# An antibody Fv against a Porphyromonas winged helix protein

A lone aspartate stands out among the lysines and arginines of this binding site, the only acidic side chain on a surface of helices, strands and loops. The target is a winged helix DNA-binding domain-containing protein from Porphyromonas, and the binder is an antibody Fv. Nothing here was measured: every structure and every effect comes from computational prediction.

Target sequence: MLEPLNPLFMSELRLAIMSILIAVEEADFLYIKEQTGATAGNISVQLDKLSSAGYIEIEKGFSGKRTRTTCRVTEEGSRAFQAHFEVLKTYFDTGSK

Starting Fv: VH: QVQLQESGAEVMKPGASVKISCKATGYTLTSYTMEWMKQRPGGGLEYIGEIDPSDGDTYYNEKFKGKATFTADTSSNTAYMQLSSLTSEDSAVYYCARRDIFNTYWGQGTTLTVSS VL: DIELTQSPATLSVTPGDSVSLSCRASQSIFDDLHWYQQKSHEPPRLLIKYADTLMSGIPSRFSGSGSGTDFTLSINSVETEDFGMYFCGQSYSMPWTFGGGTKLEIK

This is the structural model for those sequences.
Amino acid sequence: MLEPLNPLFMSELRLAIMSILIAVEEADFLYIKEQTGATAGNISVQLDKLSSAGYIEIEKGFSGKRTRTTCRVTEEGSRAFQAHFEVLKTYFDTGSK
Amino acid sequence: QVQLQESGAEVMKPGASVKISCKATGYTLTSYTMEWMKQRPGGGLEYIGEIDPSDGDTYYNEKFKGKATFTADTSSNTAYMQLSSLTSEDSAVYYCARRDIFNTYWGQGTTLTVSS
Amino acid sequence: DIELTQSPATLSVTPGDSVSLSCRASQSIFDDLHWYQQKSHEPPRLLIKYADTLMSGIPSRFSGSGSGTDFTLSINSVETEDFGMYFCGQSYSMPWTFGGGTKLEIK
């Protein structure tokens, strides 16, 4: 029986955000918006969800006088993302039976 | 202290347009998106859409496309929503709200009454 | 759009009663469901995010449960300050949508 995928990554935007953060180590909000094409409000909601799950850390700071939000994947988030793709790979292996 | 101060109540005739303001104090408007909500009598909330004041990018719920238009004036730290072609179905309380990744701050609401 | 259906529309109770409010989603939203309280002439106040996470400053008599499509807000031993409107809202998919509300009123 195939195991269920991680529900947090079944959201396309949450998956995209995690993919970006694993690839680039650290990203600010503007970079995430540019790469995903999502609205700022949607990104904010999904970042809050990922942070609440412990998958990312969010730091609010300043670049000059403007606020800047930066995000990094946590060790837990990285493990969860890897586990998600290991489960997904089993879905492709069903043809070997 | 973050505060969102909306413009006062409006009484309008059908077919008119109205512009509701939302003045932000305690933070710089361009640092966060501004969302707009409608609440009809009887309590239903509806998400109208949002504006990113830093670049003017907007999103409108399909239900409100053509009805609502968002703008922002960074020099006055104020966001605006214009409602056009008013009907009695537009009678509601309208809220602006700041989306923060961790928190949401709401204005006190603007009551709009559309009657002939 | 995801519809959220709240029931009952009105609960009439005496202070000290315990109550449960229901919110049902038209499709699975996992636990991306939030509960708000609204007093007369005030904006909504977030009570619980992500189905069961109590916000700072909210009394422990409030609790949330559920996932998928069926969600419950529970108030253990209602106090007079708890009367007002209660809404659920979802953050799974844009546009964000809200339930029609449950009015909690004194009997």
């Amino acid at each position: 029986m195939l195991e269920p995928l991680n529900p947090l990554f079944m959201s396309e935007l949450r998956l995209a955000i995690m993919s970006i953060l694993i690839a680039v180590e650290e990203a600010d909000f503007l970079y995430i918006k540019e790469q995903t094409g999502a609205t700022a409000g949607n990104i904010s909601v999904q970042l809050d969800k990922l942070s609440s799950a412990g998958y990312i850390e969010i730091e609010k700071g300043f670049s000059g006088k403007r606020t800047r939000t930066t995000c990094r994947v946590t060790e837990e988030g990285s493990r969860a993302f890897q586990a998600h793709f290991e489960v997904l790979k089993t879905y492709f292996d069903t043809g070997s039976k | 202290q973050v505060q969102l101060q909306e413009s006062g109540a409006e009484v309008m005739k059908p077919g008119a347009s109205v512009k509701i303001s939302c003045k932000a104090t305690g933070y710089t408007l361009t640092s966060y998106t501004m969302e707009w909500m409608k609440q009809r009598p009887g309590g239903g909330l509806e998400y109208i859409g949002e504006i990113d004041p830093s670049d003017g990018d907007t999103y409108y719920n399909e239900k409100f496309k053509g009805k609502a238009t968002f703008t922002a004036d960074t020099s006055s730290n104020t966001a605006y929503m214009q409602l056009s072609s008013l009907t009695s179905e537009d009678s509601a309380v309208y809220y602006c709200a700041r989306r923060d990744i961790f928190n949401t701050y709401w204005g006190q609401g603007t009551t709009l009454t559309v009657s002939s | 759009d995801i519809e959220l259906t709240q029931s009952p529309a009105t609960l009439s109770v005496t202070p000290g009663d315990s109550v449960s409010l229901s919110c049902r989603a038209s499709q699975s939203i996992f636990d991306d469901l939030h509960w708000y309280q609204q007093k007369s002439h005030e904006p909504p106040r977030l009570l619980i995010k992500y189905a069961d996470t109590l916000m700072s400053g909210i009394p422990s008599r409030f609790s949330g449960s559920g996932s998928g499509t069926d969600f419950t807000l529970s108030i253990n031993s209602v106090e007079t300050e708890d009367f007002g409107m209660y809404f659920c809202g979802q953050s799974y998919s844009m546009p964000w949508t809200f339930g029609g509300g449950t009015k909690l009123e004194i009997k």

Numbering runs sequentially along each chain and follows no antibody scheme. Binder residues are marked VH or VL. Each mutant is compared with the template, the best design up to that point.

## VL Lys49 to Thr

The first mutant has threonine in place of VL Lys49, a framework residue that forms a salt bridge with the target's lone aspartate, Asp48. The change is predicted to be harmful, and the starting design remains the template. Threonine makes no steady target contact, probably because it lacks both the reach and the charge to pair with Asp48.

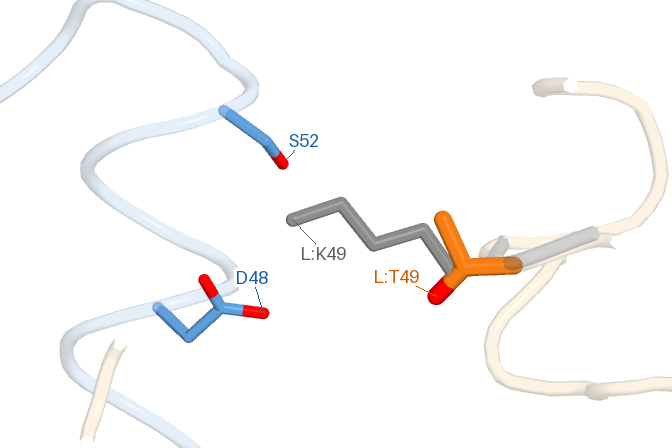
Threonine in place of VL Lys49 near target Asp48 and Ser52, with the old side chain gray, the new one orange and target residues blue. These views use one predicted model apiece and draw its polar contacts as dashes; the text counts only contacts that most of the models share.

## VH Glu50 to His and Ile101 to Tyr

Histidine in place of VH Glu50 comes with tyrosine in place of VH Ile101. The glutamate hydrogen-bonds to the backbone of target Gly41, while the isoleucine, in CDR-H3, rests against target Ser44, Leu47, Asp48, Ile58 and Thr69. The pair is predicted to be severely damaging and is dropped. The model cannot place this mutant reliably, so its contacts are unknown. Crowding by the tyrosine is plausible, but either change could be responsible.

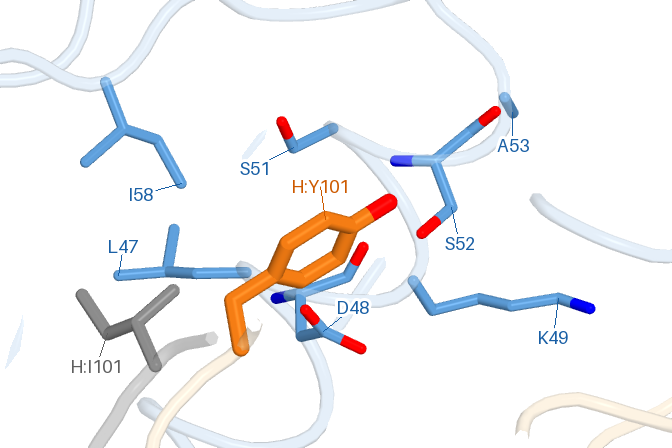
Tyrosine in place of VH Ile101, overlaid on the earlier pose near target Leu47, Asp48 and Ile58.

## VL Tyr92 to Phe

Phenylalanine goes in place of VL Tyr92, a CDR-L3 residue that only grazes target Met10, Arg14 and Gln46. This is predicted to be helpful, and the mutant becomes the template. The ring now lies against target Met10 and Ser11. Without a hydroxyl to solvate, it may settle more easily beside the nonpolar methionine.

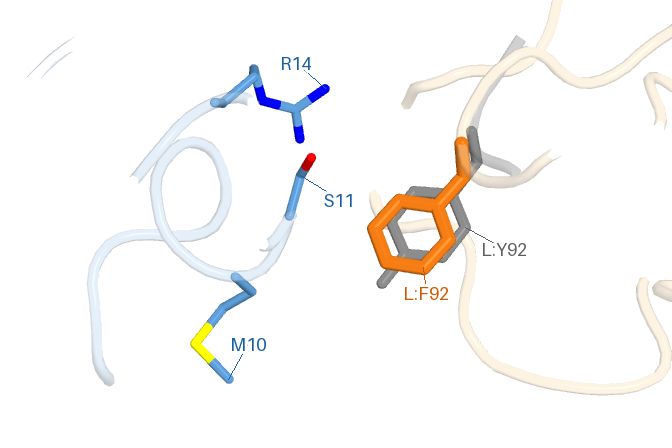
Phenylalanine in place of VL Tyr92, with target Met10, Ser11 and Arg14.

## VL Phe30 to Tyr

In CDR-L1, tyrosine in place of VL Phe30 adds a hydroxyl to a ring that covers target Pro7 and Met10. The change is predicted to be advantageous and joins the template. Tyrosine covers the same residues, so the contacts do not explain the gain.

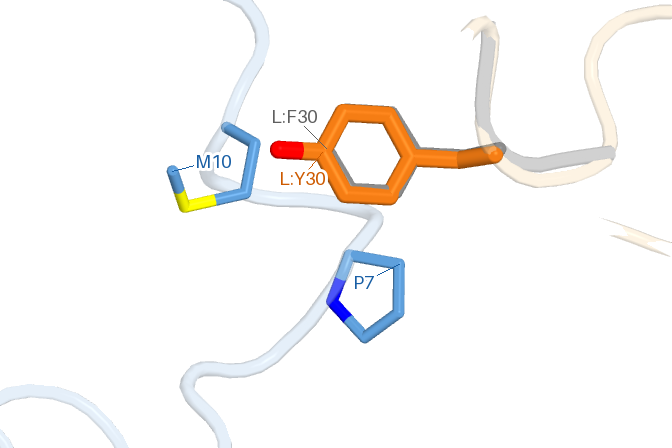
Tyrosine in place of VL Phe30, with target Pro7 and Met10.

## VL Asp52 to Ser

Serine in place of VL Asp52 alters a CDR-L2 position with no lasting target contact. It is predicted to be harmless but brings no gain, so the template stands. Serine also stays clear of the target, which probably explains the indifference.

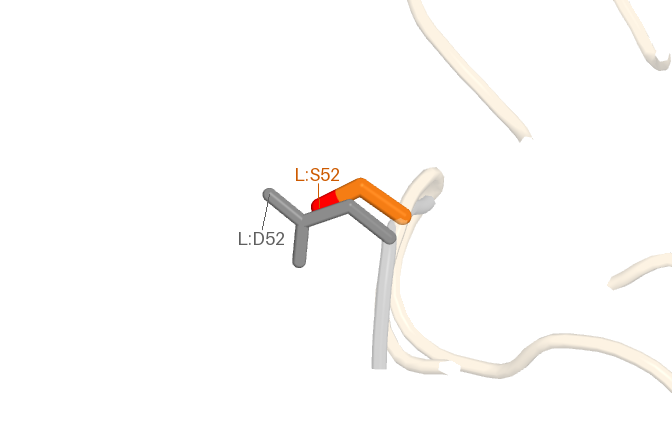
Serine in place of VL Asp52, with no target residue near enough to draw.

## VL Tyr30 to Val and Asp32 to Glu

This mutant has valine in place of VL Tyr30, the ring over target Pro7 and Met10, and glutamate in place of VL Asp32, which forms salt bridges with target Arg14 and Lys49. Together they are predicted to be very harmful, and neither is kept. Valine reaches only Pro7, and VL Phe92 also loses Met10. Glutamate still pairs with Arg14 but merely leans on target Lys49. Thinner nonpolar cover and poorer charge pairing may both contribute.

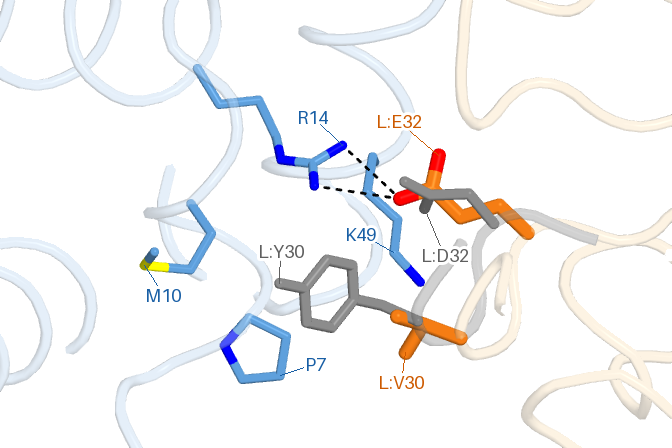
Valine in place of VL Tyr30 and glutamate in place of VL Asp32, with target Pro7, Met10, Arg14 and Lys49.

## VL Tyr50 to Phe and Phe92 to Ser

Phenylalanine in place of VL Tyr50 accompanies serine in place of VL Phe92. The tyrosine lies along target Asp48, Lys49 and Ser52, hydrogen-bonding to Asp48 and the Lys49 backbone; Phe92 sits on target Met10 and Ser11. The combination is predicted to be damaging and is set aside. VL Phe50 touches target Val45, Asp48 and Lys49 without the hydrogen bonds, and VL Ser92 has no steady partner. VL Asp32 also loses its salt bridge to target Lys49. Any of these losses could matter.

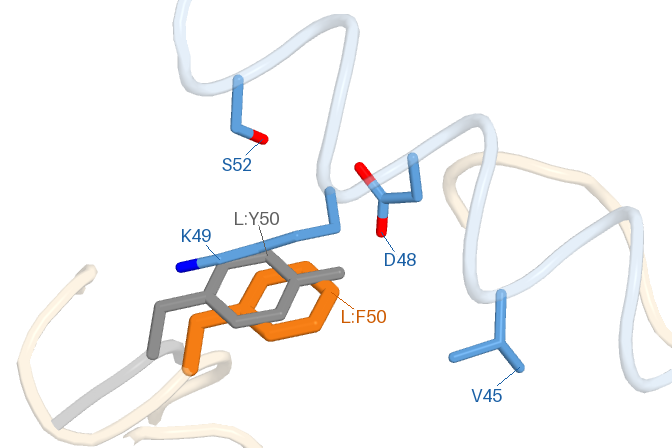
Phenylalanine in place of VL Tyr50, with target Val45, Asp48, Lys49 and Ser52.

## VH Thr30 to Leu and Thr33 to Ser

CDR-H1 receives leucine in place of VH Thr30, which has no steady target contact, and serine in place of VH Thr33, which brushes target Ala40 and Gly41. The pair is predicted to be helpful, and both enter the template. Leucine just reaches target Arg66, and serine brushes the same residues as before. Nearby, VH Ser31 gains a hydrogen bond to the target Thr67 backbone, VH Tyr32 meets Thr67, and VH Glu50 hydrogen-bonds to target Thr39. The benefit may come from this resettling, though neither change can be credited alone.

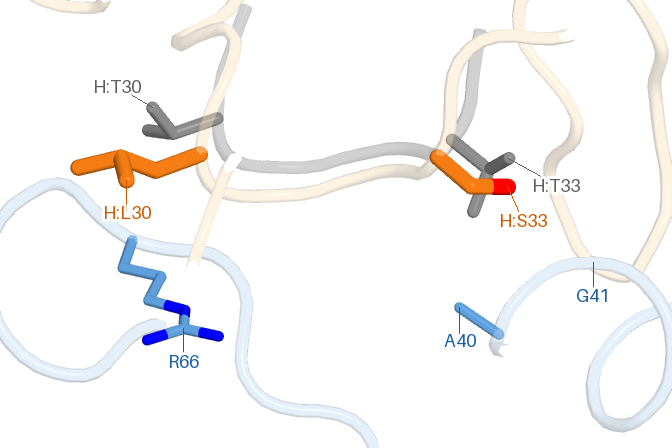
Leucine in place of VH Thr30 and serine in place of VH Thr33, with target Ala40, Gly41 and Arg66.

## VL Asp31 to Glu and Phe92 to Tyr

Glutamate in place of VL Asp31 lengthens a side chain paired with target Lys49, while tyrosine in place of VL Phe92 restores the hydroxyl beside target Met10 and Ser11. The mutant is predicted to be harmful, leaving the template unchanged. Glutamate keeps its salt bridge, but VL Asp32 loses its own to target Lys49. Tyrosine touches Ser11 and trades packing on Met10 for a hydrogen bond to its backbone. That fits the earlier preference for phenylalanine, although the longer acid may share the blame.

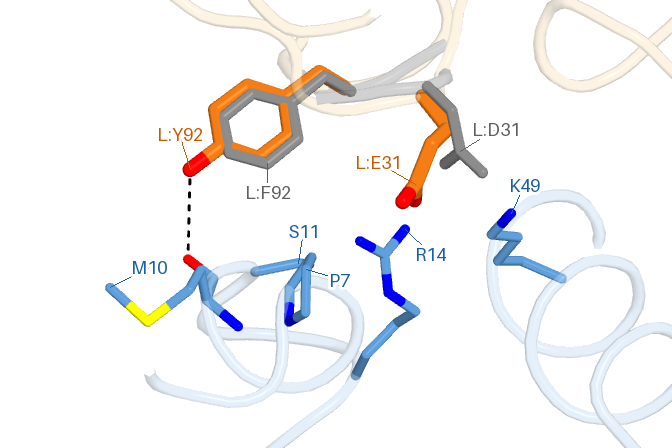
Glutamate in place of VL Asp31 and tyrosine in place of VL Phe92, with target Met10, Ser11 and Lys49.

## VH Asp57 to Gly and VL Asp52 to Ser

Glycine goes in place of VH Asp57, a CDR-H2 partner of target Lys33, along with serine in place of the noncontacting VL Asp52. The changes are predicted to be tolerated, with no advantage, and are not adopted. Neither new residue engages the target. The lost salt bridge may be dispensable because VH Asp52 and Asp55 still pair with Lys33.

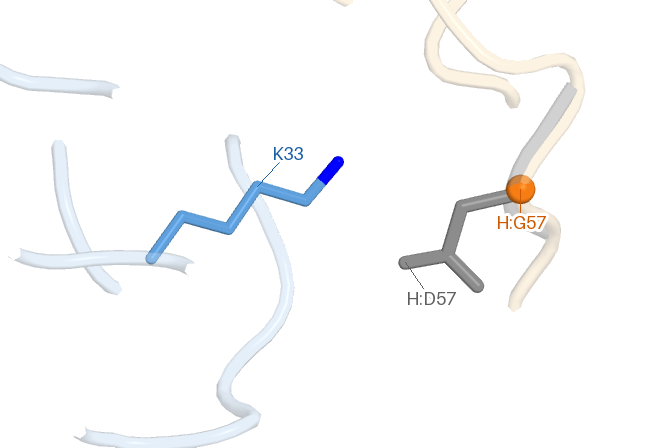
Glycine in place of VH Asp57, with target Lys33.

## VH Ser31 to Asp

Aspartate in place of VH Ser31 replaces a residue that touches target Thr67 and hydrogen-bonds to its side chain and backbone. The effect is predicted to be neutral, and the template is retained. Aspartate stays against Thr67 and gains a salt bridge with target Arg66. However, the Thr67 hydrogen bonds disappear, as does one from VH Ser54 to Arg66, so gains and losses may cancel.

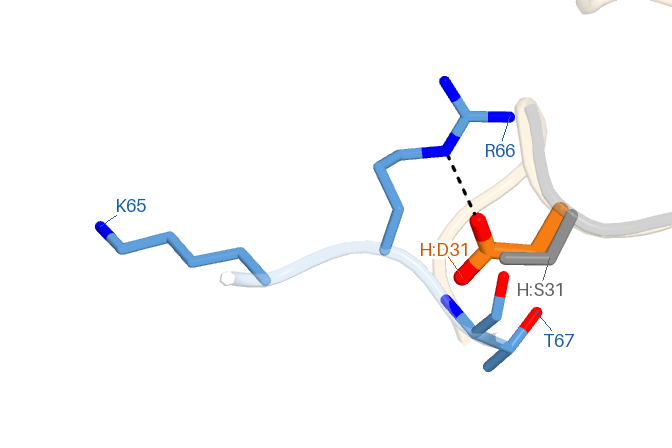
Aspartate in place of VH Ser31, with target Lys65, Arg66 and Thr67.

## VH Ser31 to Asp and Thr104 to Leu

Aspartate in place of VH Ser31, the partner of target Thr67, now comes with leucine in place of VH Thr104, a CDR-H3 residue with no steady target contact. This mutant is predicted to be advantageous and becomes the template. Aspartate now pairs with target Arg66 while preserving the Thr67 hydrogen bonds. VH Leu30 settles on Arg66, and VH Phe102 meets target Val45 and Asp48. Since aspartate alone makes no difference, the gain appears to need the leucine, which stays off the target and may act by shaping CDR-H3.

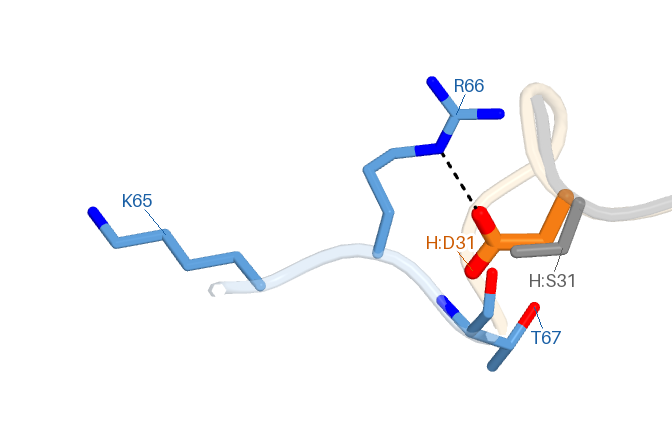
Aspartate in place of VH Ser31 in the double mutant, with target Lys65, Arg66 and Thr67.

## VH Arg99 to Lys

Lysine in place of VH Arg99 keeps the charge of a CDR-H3 residue lying against target Ser44 and Val45. It is predicted to be damaging and is not carried forward. Lysine touches only Val45, and VH Phe102 loses its contact with that valine. Arginine's broad, flat end probably fills this space better.

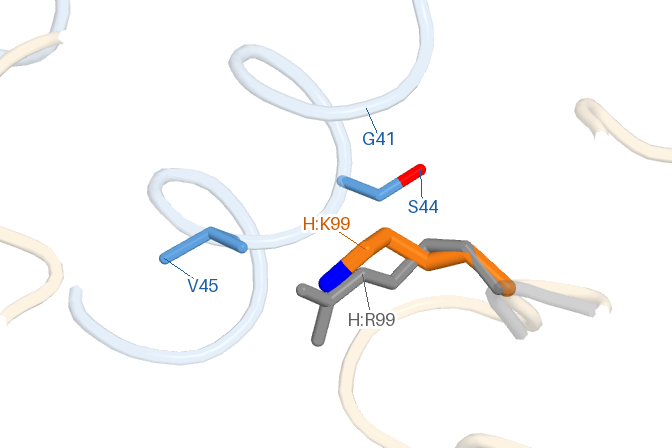
Lysine in place of VH Arg99, with target Gly41, Ser44 and Val45.

## VL Tyr30 to Leu

Leucine in place of VL Tyr30 removes the ring over target Pro7 and Met10. The change is predicted to be harmful, so tyrosine stays. Like valine, leucine reaches only Pro7, and VL Phe92 again loses Met10. An aromatic ring seems necessary to hold this nonpolar cluster together.

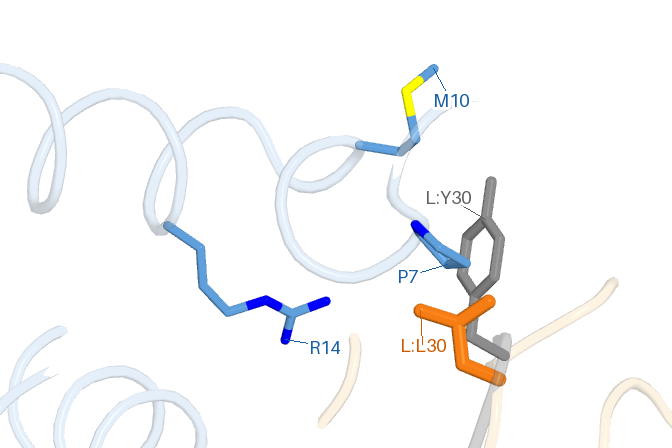
Leucine in place of VL Tyr30, with target Pro7, Met10 and Arg14.

## VH Leu30 to Phe

Phenylalanine goes in place of VH Leu30, which rests on target Arg66 and hydrogen-bonds to it through its own backbone. The swap is predicted to be harmless, and the template keeps leucine. The ring also rests on Arg66, though that hydrogen bond is lost, along with the one from VH Asp31 to the target Thr67 backbone. Either bulky side chain apparently suits the arginine.

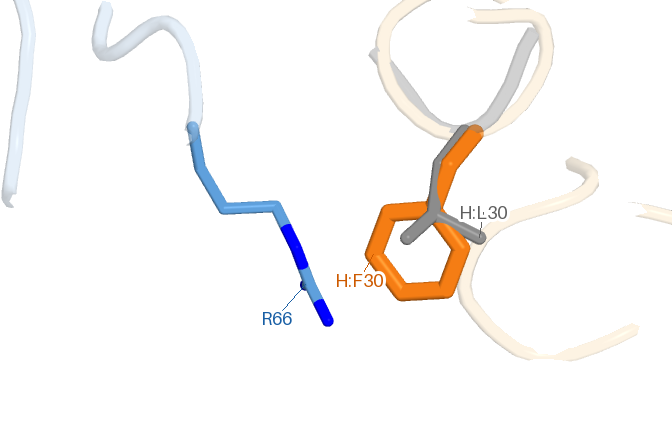
Phenylalanine in place of VH Leu30, with target Arg66.

## VH Asp100 to Glu and VL Tyr30 to Phe

Glutamate in place of VH Asp100, the salt-bridge partner of target Lys60, is combined with phenylalanine in place of VL Tyr30, over target Pro7 and Met10. Both together are predicted to be tolerated, without displacing the template. Each new residue keeps its predecessor's contacts. Tyrosine's earlier advantage may depend on context or be offset here by the glutamate.

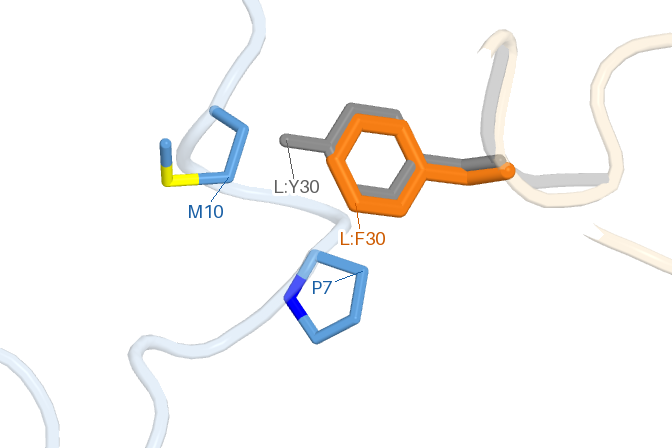
Phenylalanine in place of VL Tyr30, with target Pro7 and Met10.

## VL Asp32 to Asn and Phe92 to Pro

Asparagine in place of VL Asp32 removes the charge facing target Arg14 and Lys49, and proline in place of VL Phe92 removes the ring on target Met10 and Ser11. The mutant is predicted to be highly damaging and is discarded. Neither new residue holds a target contact, the pose shifts, and VH Glu50 and Tyr59 lose their packing on target Thr39. Lost charge, lost packing or a proline-distorted loop could each contribute.

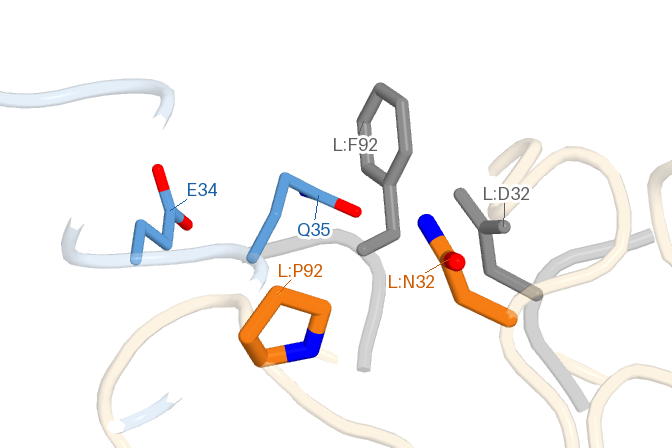
Asparagine in place of VL Asp32 and proline in place of VL Phe92, with the old binder overlaid on the new pose near target Glu34 and Gln35.

## The resulting design

The best design overall is the template carrying VH Leu30, Asp31, Ser33 and Leu104 with VL Tyr30 and Phe92. It is predicted to be far better than the start, and its interface is modelled with confidence.

Final Fv: VH: QVQLQESGAEVMKPGASVKISCKATGYTLLDYSMEWMKQRPGGGLEYIGEIDPSDGDTYYNEKFKGKATFTADTSSNTAYMQLSSLTSEDSAVYYCARRDIFNLYWGQGTTLTVSS VL: DIELTQSPATLSVTPGDSVSLSCRASQSIYDDLHWYQQKSHEPPRLLIKYADTLMSGIPSRFSGSGSGTDFTLSINSVETEDFGMYFCGQSFSMPWTFGGGTKLEIK

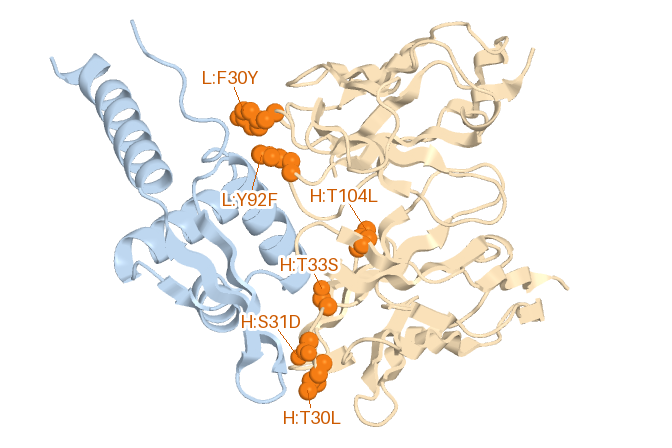
The whole final complex, with the target pale blue, the binder pale orange and side chains that differ from the start as orange spheres.

## What this target wants

The predictions favor acids facing the target's basic residues: VL Asp31 and Asp32 at Lys49 and Arg14, either aspartate or glutamate at VH 100 for Lys60, and a CDR-H2 cluster at Lys33, from which VH Asp57 can be spared. Every mutant that loses the salt bridge from VL Asp32 to target Lys49 fares worse, although each carries more than one change. Target Asp48 calls for the opposite charge, supplied by VL Lys49, and also accepts a hydrogen bond from VL Tyr50.

At the target's Pro7 and Met10, the predictions favor aromatic rings at VL 30 and VL 92, with phenylalanine preferred at 92. Target Ser44 and Val45 suit arginine at VH 99, beside the nonpolar VH Ile101 and Phe102. Target Arg66 accommodates a bulky residue at VH 30 and aspartate at VH 31, the latter paying off only alongside VH Leu104.

The changes to avoid on these predictions are aliphatic residues at VL 30, threonine at VL 49 and lysine at VH 99. Altering VL Asp32, VL Tyr50, VH Glu50 or VH Ile101 also looks risky, though the evidence there comes only from paired changes.